# Fitting an antibody to TATA-box binding protein

The target is a plant TATA-box binding protein, which recognizes promoter DNA to help start transcription. Its site here is a largely hydrophobic stretch of beta sheet and the loops beside it, and the binder is an antibody Fv.

Target sequence: MEELYYSSLYGGRVSYQRVETQNITQTVNIVASCDVKFNIKLERLAAAAISHGVVVYEPELFPGLVVWMKQPKIVLLIFASGKMVIAGAKVRDETYTAFANIYPVLKKIQQ

Starting design: VH: DVQLQESGPSLVKPSQTLSLTCSVTGDSITSRASSWIRKFPGNRLEYMGFVYYAGITAYNPSLKSRISITRDTSKNQYYLDLNSVTTEDTATYYCANRSLYYWGQGTLVTVSA VL: DIVLTQSPATLSVTPGNSVSLSCRASQSIDKYLHWYQQKSHESPRLLIKYASTLLSGIPSRFSGSGSGTDFTLSINSVETEDFGMYFCQQNYDILLTFGGGTKLEIK

A model of the two together, with the target as the first chain:
Amino acid sequence: MEELYYSSLYGGRVSYQRVETQNITQTVNIVASCDVKFNIKLERLAAAAISHGVVVYEPELFPGLVVWMKQPKIVLLIFASGKMVIAGAKVRDETYTAFANIYPVLKKIQQ
Amino acid sequence: DVQLQESGPSLVKPSQTLSLTCSVTGDSITSRASSWIRKFPGNRLEYMGFVYYAGITAYNPSLKSRISITRDTSKNQYYLDLNSVTTEDTATYYCANRSLYYWGQGTLVTVSA
Amino acid sequence: DIVLTQSPATLSVTPGNSVSLSCRASQSIDKYLHWYQQKSHESPRLLIKYASTLLSGIPSRFSGSGSGTDFTLSINSVETEDFGMYFCQQNYDILLTFGGGTKLEIK
């Protein structure tokens, strides 16, 4: 398991968990996790995150908020604790880009 | 409407792998997170972990070297594999959705020589 | 991990009396605390979601309160069918956890 810390601009820590290659034909699926260290109001996030992709929040089925981000093509699972999973990346830079895209929204709704 | 049903052996010998199946009807597991929970003698519940799409899994740290949760969306089934069991793994095993609104009926697995 | 501590471990009560069960979280979990009842030979049943929201079909003698770290399940006028195990559970974090349970038994 590899972990990277990303704290300089956003005050969060990003940990990476490498997922084994899904098949031998060189398909890569990188899964990262991070913790922004503050509570996230998921109902408010559901409304605020719509501009970033398809947003799904069905707490009876999954307690986190799901964002299917289009650019980059990434899924984010965001929990009220401030922990999140960023999955589906082909390269690590896509996880950083997805985080950088969502983080301002998280800070705005933090109050 | 959504139903979950556990199946597998009721008796497993120490050091073997405990393997269980959860069959789901009334909803597709393709876009759902799928969980395993167990209840020990003495009524303690332990969340074991979940599997989701895009290779996402999360496991209880106490089990992480021994547990694997996988799925077959074409059969609408998901699976628990728990390696190297001991008598301390004797429990009733439940499948459930990640939010724990829908539970299977549970299956007792006894680990005994 | 978020630890949920339930107290008391066992609560003996005469039917008709009221009781309160405690669940304390090791850190704030906002409202993301749920209560389950489990009777012998049954699967757990969700009673209360998000600390205080009673599920449809659950008798109104059940209620929940609290937020942050301290949560209470109350049962007004306990009935004989209420005896069994009660668990709190958090969905605040990626890995959910349960409390150790409170056994409600007849006095």

All structures and binding effects here come from computation, not measurement. Binder residues are marked heavy or light and numbered sequentially along each chain. Each round builds on the running best.

## The loops around target F62 and S81

Round 1 is heavy R98T + light Y92F. The arginine touches target F62 and P63, and the tyrosine lies against target A80 and S81. Does the variant at least match the starting design?

Result: Yes, it is predicted to surpass it, and both replacements are carried forward. The threonine keeps the same partners, while the phenylalanine also reaches target N39 and adds a backbone hydrogen bond to A80. Either could explain the gain.

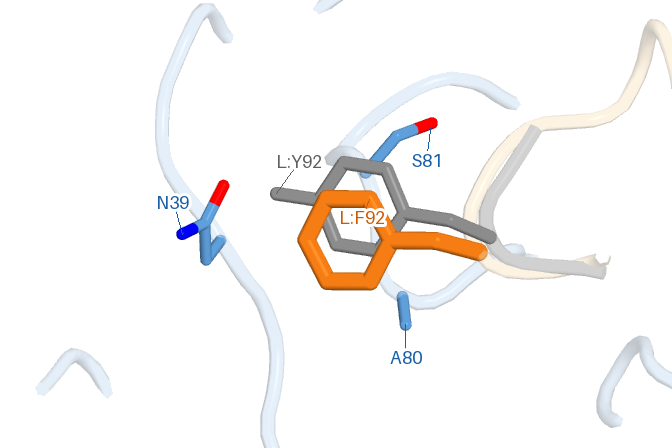
Light Y92F beside target N39, A80 and S81, with the old side chain gray, the new one orange and target residues blue. Throughout, dashed lines are the polar contacts of just the one model drawn; some don't hold up in repeat predictions, and the text doesn't count them.

Round 2, heavy F50S, replaces a ring resting on target F62. Does the antibody bind more or less avidly?

Result: Far less avidly, by prediction. Serine makes no lasting contact and the pose shifts, suggesting that the ring helps seat the antibody.

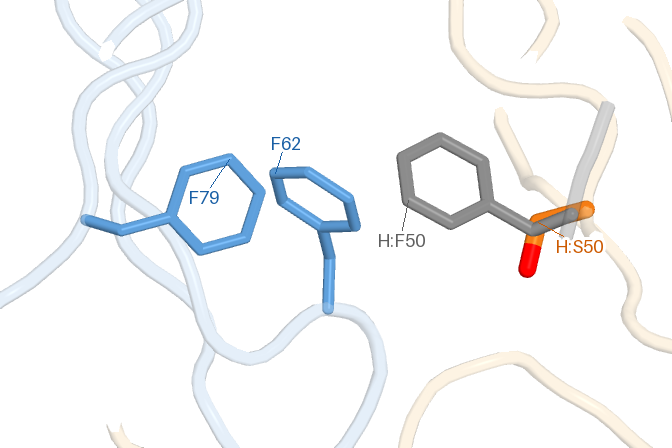
Heavy F50S near target F62 and F79.

Round 3 is light F92D + light I94M. The phenylalanine touches target N39, A80 and S81, and the isoleucine target F79 and K83. How does this look for binding?

Result: Very poor; predicted binding deteriorates sharply. No reliable bound structure emerges, so contacts cannot explain the loss.

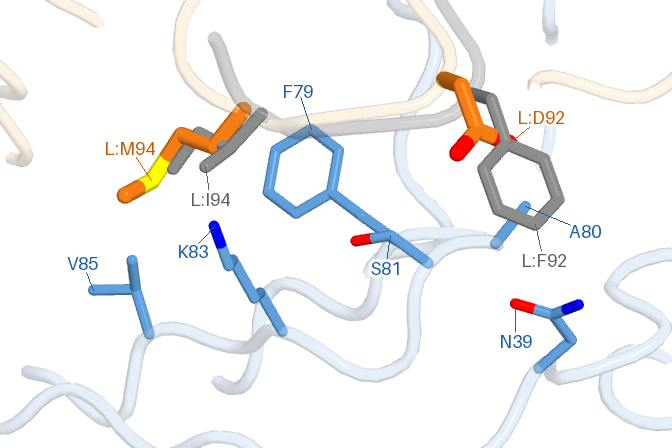
Light F92D + light I94M with target N39, F79, A80, S81, K83 and V85.

Round 4 is light Y50L + light F92S. The tyrosine hydrogen-bonds to target P59's backbone, and the phenylalanine covers target N39, A80 and S81. Is binding diminished?

Result: Yes, predicted binding is greatly diminished. Leucine loses touch with the target, while serine keeps the backbone hydrogen bonds but none of the packing. Either loss could matter.

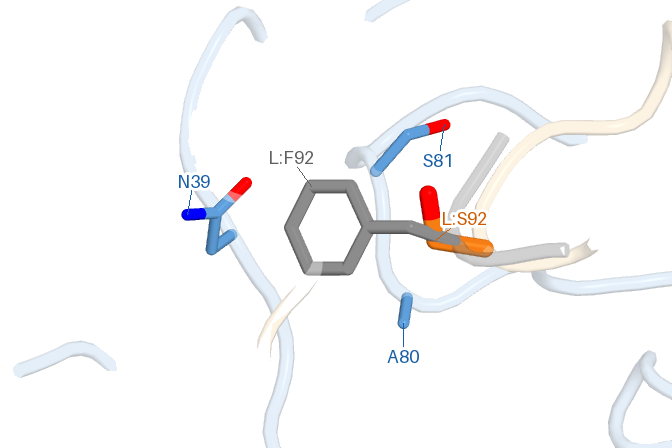
Light F92S beside target N39, A80 and S81.

Round 5, light D93Y, replaces an aspartate that hydrogen-bonds to target S81 and forms a salt bridge with K83. Would this variant lose grip?

Result: Yes, its modelled grip loosens greatly. Tyrosine touches both residues but makes neither polar interaction, and packing is apparently no substitute.

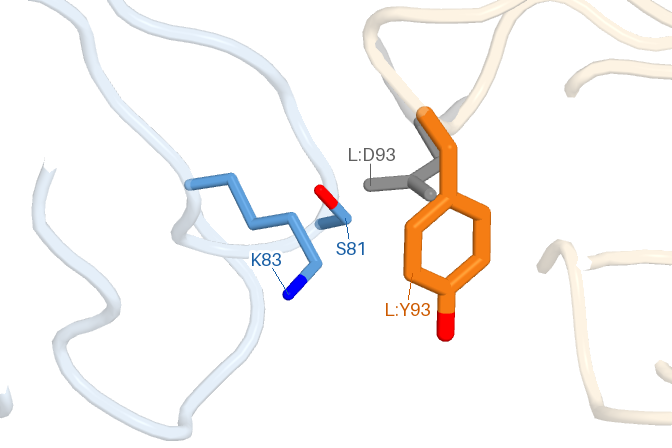
Light D93Y beside target S81 and K83.

Round 6, light F92M, puts a flexible side chain where the ring meets target N39, A80 and S81. Does it clear the bar set by the running best?

Result: Yes, it roughly matches it in prediction, though it is not kept. Methionine reaches the same three residues, so an aromatic ring seems optional.

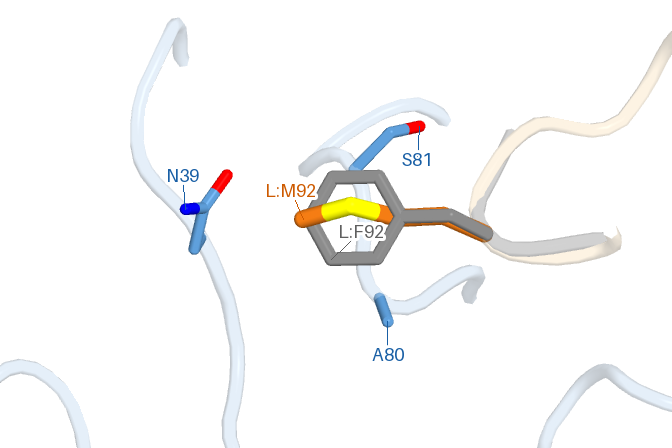
Light F92M beside target N39, A80 and S81.

## The aromatic pair, target F62 and F79

Round 7, heavy F50A, swaps the ring against target F62 for a methyl group. Is binding more or less avid?

Result: Less avid, as computed. Alanine makes no steady contact. Heavy Y53 now touches target F62 and V66, but apparently cannot make up for the missing ring.

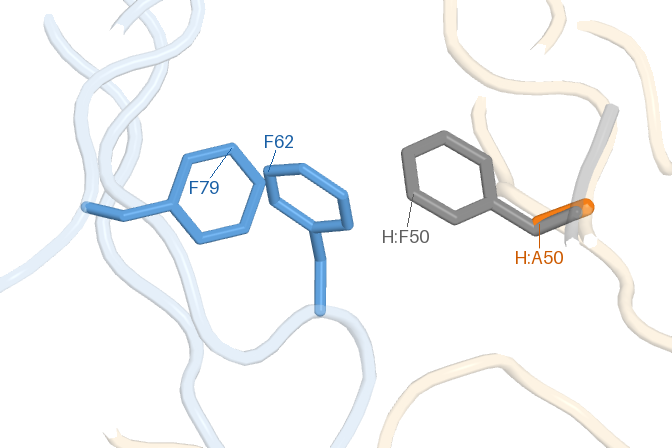
Heavy F50A near target F62 and F79.

Round 8, light I94F, enlarges the branched side chain lying against target F79 and K83. What is the outlook for binding?

Result: Poor, with a large predicted decline. The ring touches target F79 but not K83, and heavy Y52 leaves target F62. The extra bulk may disturb the wider fit.

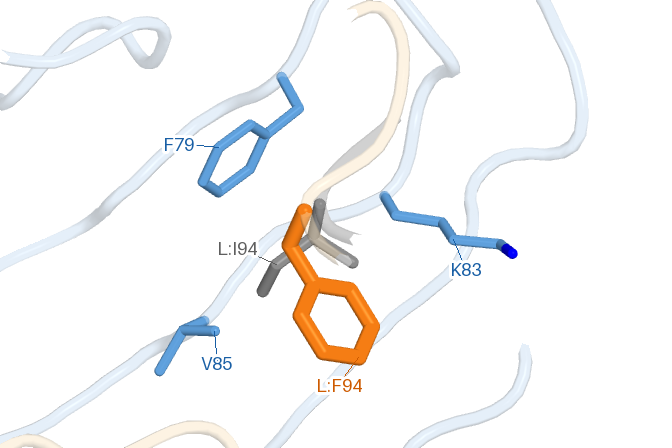
Light I94F beside target F79, K83 and V85.

## The charged rim: target E60, K41 and K83

Round 9 is heavy S99L + light K49Y. The serine touches target L61 and hydrogen-bonds to E60's backbone, while the lysine forms a salt bridge with that glutamate. Is binding diminished?

Result: No, predicted binding is about the same, and the running best stands. Both new side chains lie against target E60, perhaps offsetting the lost polar interactions.

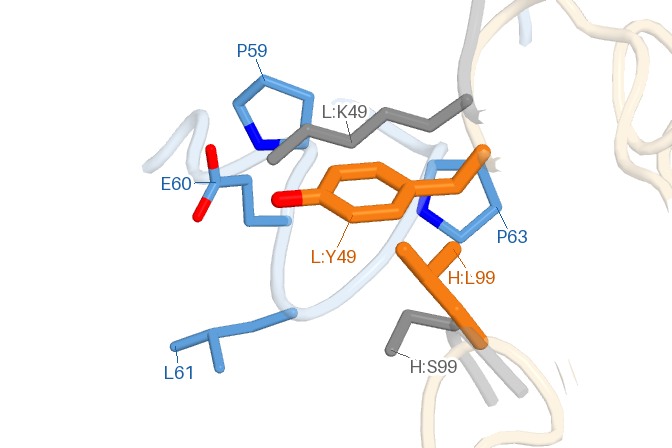
Heavy S99L + light K49Y around target P59, E60, L61 and P63.

Round 10 is light D30Q + light D93W. These aspartates pair with target K41 and K83 respectively. Would the antibody lose grip?

Result: Yes, its grip is expected to loosen greatly. Glutamine touches target N39, and tryptophan spreads over target F79, K83 and M84. Both salt bridges vanish, which probably outweighs the new packing.

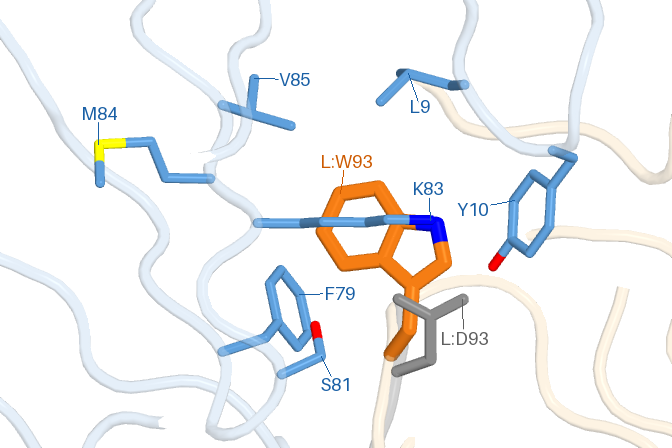
Light D93W among target residues including F79, S81, K83 and M84.

## Around target A80 and P59

Round 11 is light Y32F + light F92W. Both original rings touch target A80, and light F92 also meets target N39 and S81. Does the variant measure up to the running best?

Result: No, it is predicted to fall short. The new rings keep those partners, but the backbone hydrogen bond to target A80 and the salt bridge to target K41 disappear. Tryptophan may be too bulky, though its effect is not isolated.

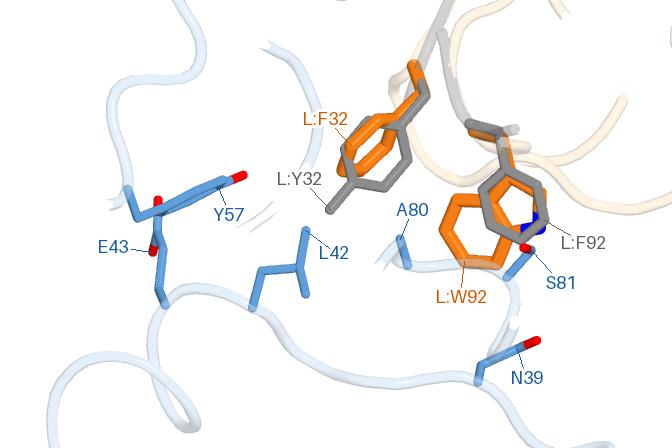
Light Y32F + light F92W among target residues including N39, A80 and S81.

Round 12, heavy F50P + light Y32L, replaces the rings touching target F62 and A80 respectively. Does the antibody bind more or less avidly?

Result: Much less avidly, in the prediction. Proline has no steady contact, leucine only grazes target A80, and the pose shifts. This echoes the other heavy F50 replacements, although leucine may contribute.

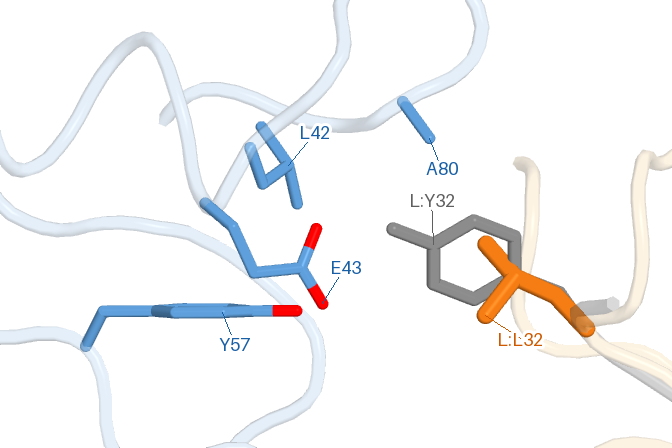
Light Y32L near target L42, E43, Y57 and A80.

Round 13 is light S28R + light Y50L. The serine has no lasting target contact, and the tyrosine hydrogen-bonds to target P59's backbone. How does this pair look?

Result: Unremarkable, with predicted binding about unchanged, and the pair is not kept. Neither new residue engages the target. Since light Y50L is tolerated here, light F92S is the likelier cause of the loss in round 4.

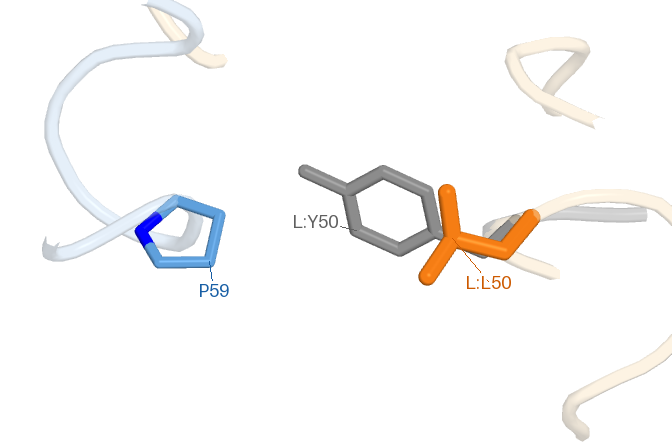
Light Y50L near target P59.

## The sheet around target W68 and the neighboring loops

Round 14 is heavy Y53F + heavy S99A. The tyrosine rests on target W68 and V75, while the serine touches target L61 and hydrogen-bonds to E60's backbone. Is binding diminished?

Result: No, predicted binding is enhanced, and both replacements join the running best. Each keeps its packing partners, though alanine gives up the hydrogen bond. Shedding hydroxyls beside hydrophobic residues may make burial less costly.

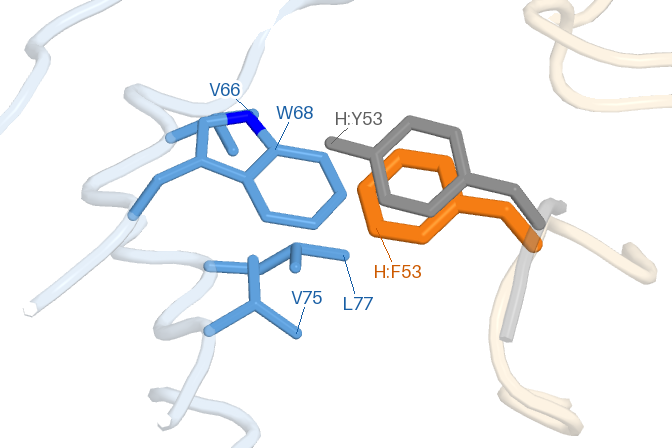
Heavy Y53F beside target V66, W68, V75 and L77.

Round 15, heavy T98K, puts a long, positive side chain where threonine touches target F62. Would the variant lose grip?

Result: No, its modelled grip tightens, and it becomes the running best. Lysine lies against target L61 instead. Its reach may help, as may its charge near target E60, though it forms no salt bridge.

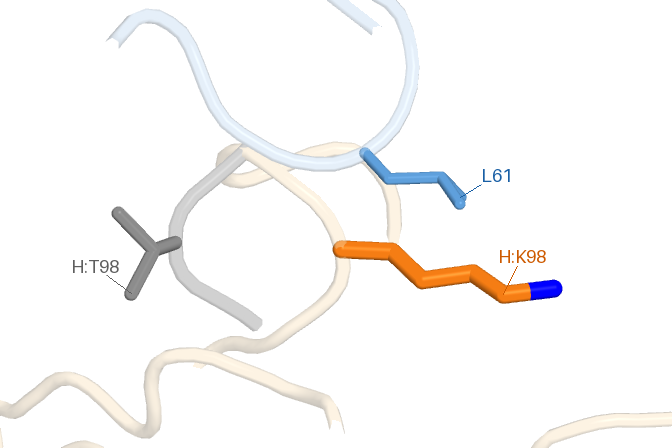
Heavy T98K beside target L61, with the old binder laid onto the new pose.

Round 16 is heavy Y52W + light Y50V. Heavy Y52 touches target F62 and L77, while light Y50 rests on target P59 and hydrogen-bonds to its backbone. Is the variant at least as good as the running best?

Result: No, it is predicted to fall far short. Tryptophan adds target V66, but valine loses target P59 and light I94 leaves target K83. The earlier tolerance of light Y50L casts suspicion on tryptophan's bulk, without clearing valine.

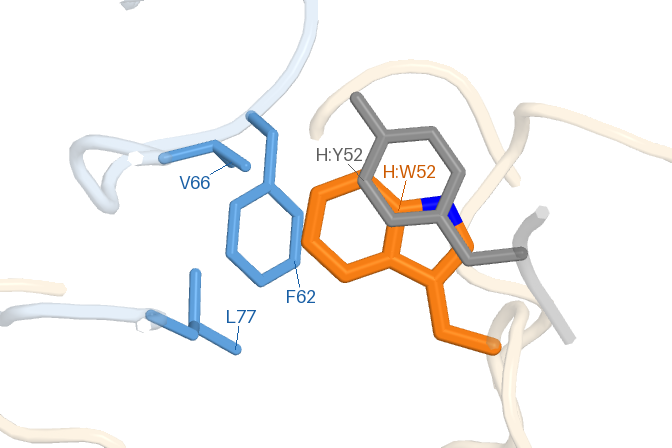
Heavy Y52W beside target F62, V66 and L77.

Round 17, heavy F53Y, returns a hydroxyl to the ring on target W68 and V75. Is binding more or less avid?

Result: Far less avid, as computed. Tyrosine keeps target W68 but loses V75. This isolates the preference for phenylalanine in the running best, probably because the hydrophobic patch accommodates a hydroxyl poorly.

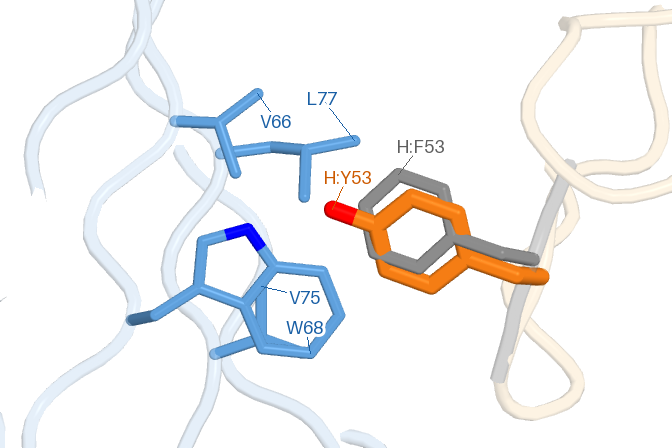
Heavy F53Y beside target V66, W68, V75 and L77.

Round 18 is heavy R32F + light Y32F. The arginine just brushes target L61, and the tyrosine lies against target A80. How do these look for binding?

Result: Unremarkable; predicted binding is about the same, and neither is kept. Both contacts persist. Light Y32's hydroxyl seems dispensable, which points to light F92W as the problem in round 11.

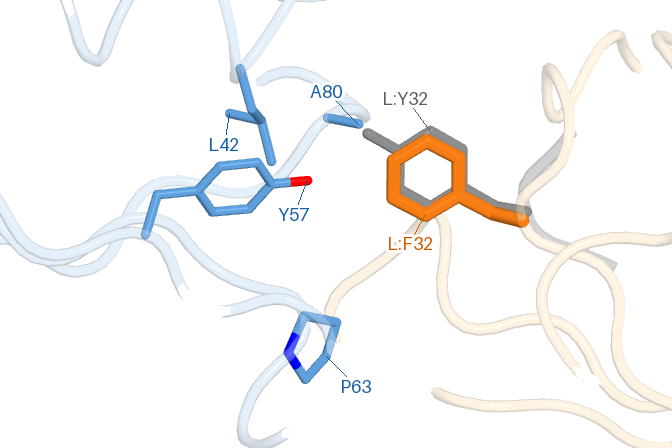
Light Y32F near target L42, Y57, P63 and A80.

## The whole interface

The overall best comes from round 15 and is predicted to bind far better than the start. It carries heavy Y53F + heavy R98K + heavy S99A + light Y92F.

Final design: VH: DVQLQESGPSLVKPSQTLSLTCSVTGDSITSRASSWIRKFPGNRLEYMGFVYFAGITAYNPSLKSRISITRDTSKNQYYLDLNSVTTEDTATYYCANKALYYWGQGTLVTVSA VL: DIVLTQSPATLSVTPGNSVSLSCRASQSIDKYLHWYQQKSHESPRLLIKYASTLLSGIPSRFSGSGSGTDFTLSINSVETEDFGMYFCQQNFDILLTFGGGTKLEIK

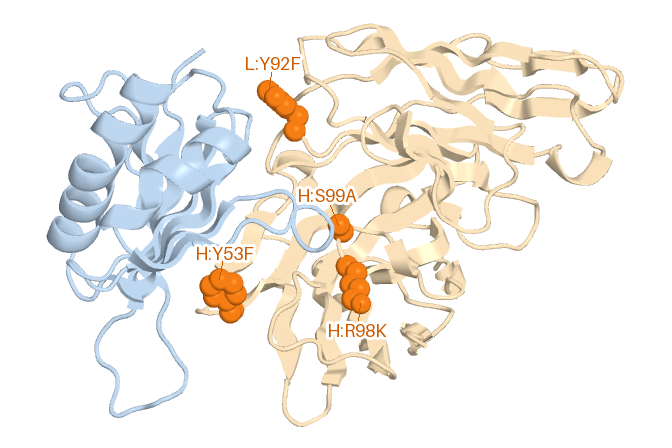
The final complex, with the target pale blue, the binder pale orange and side chains that differ from the start as orange spheres.

What does this target want from a binder? The predictions favor a close hydrophobic fit: heavy F50 and Y52 against target F62, heavy F53 on target W68 and V75, and light I94 against target F79 and K83. Light 92 suits phenylalanine or methionine, and light 32 accepts tyrosine or phenylalanine. Heavy I56 also covers the sheet, but is never varied.

At the rim, the predictions favor lysine over threonine at heavy 98, and aspartate at light 93 to pair with target K83. Light D30 may help similarly at target K41, while heavy 99 and light 49 appear more forgiving.

They disfavor shrinking heavy 50, adding a hydroxyl at heavy 53 and putting aromatic rings at light 93 or 94. Less certainly, since these replacements come in pairs, they also disfavor small polar residues at light 92, and tryptophan there or at heavy 52.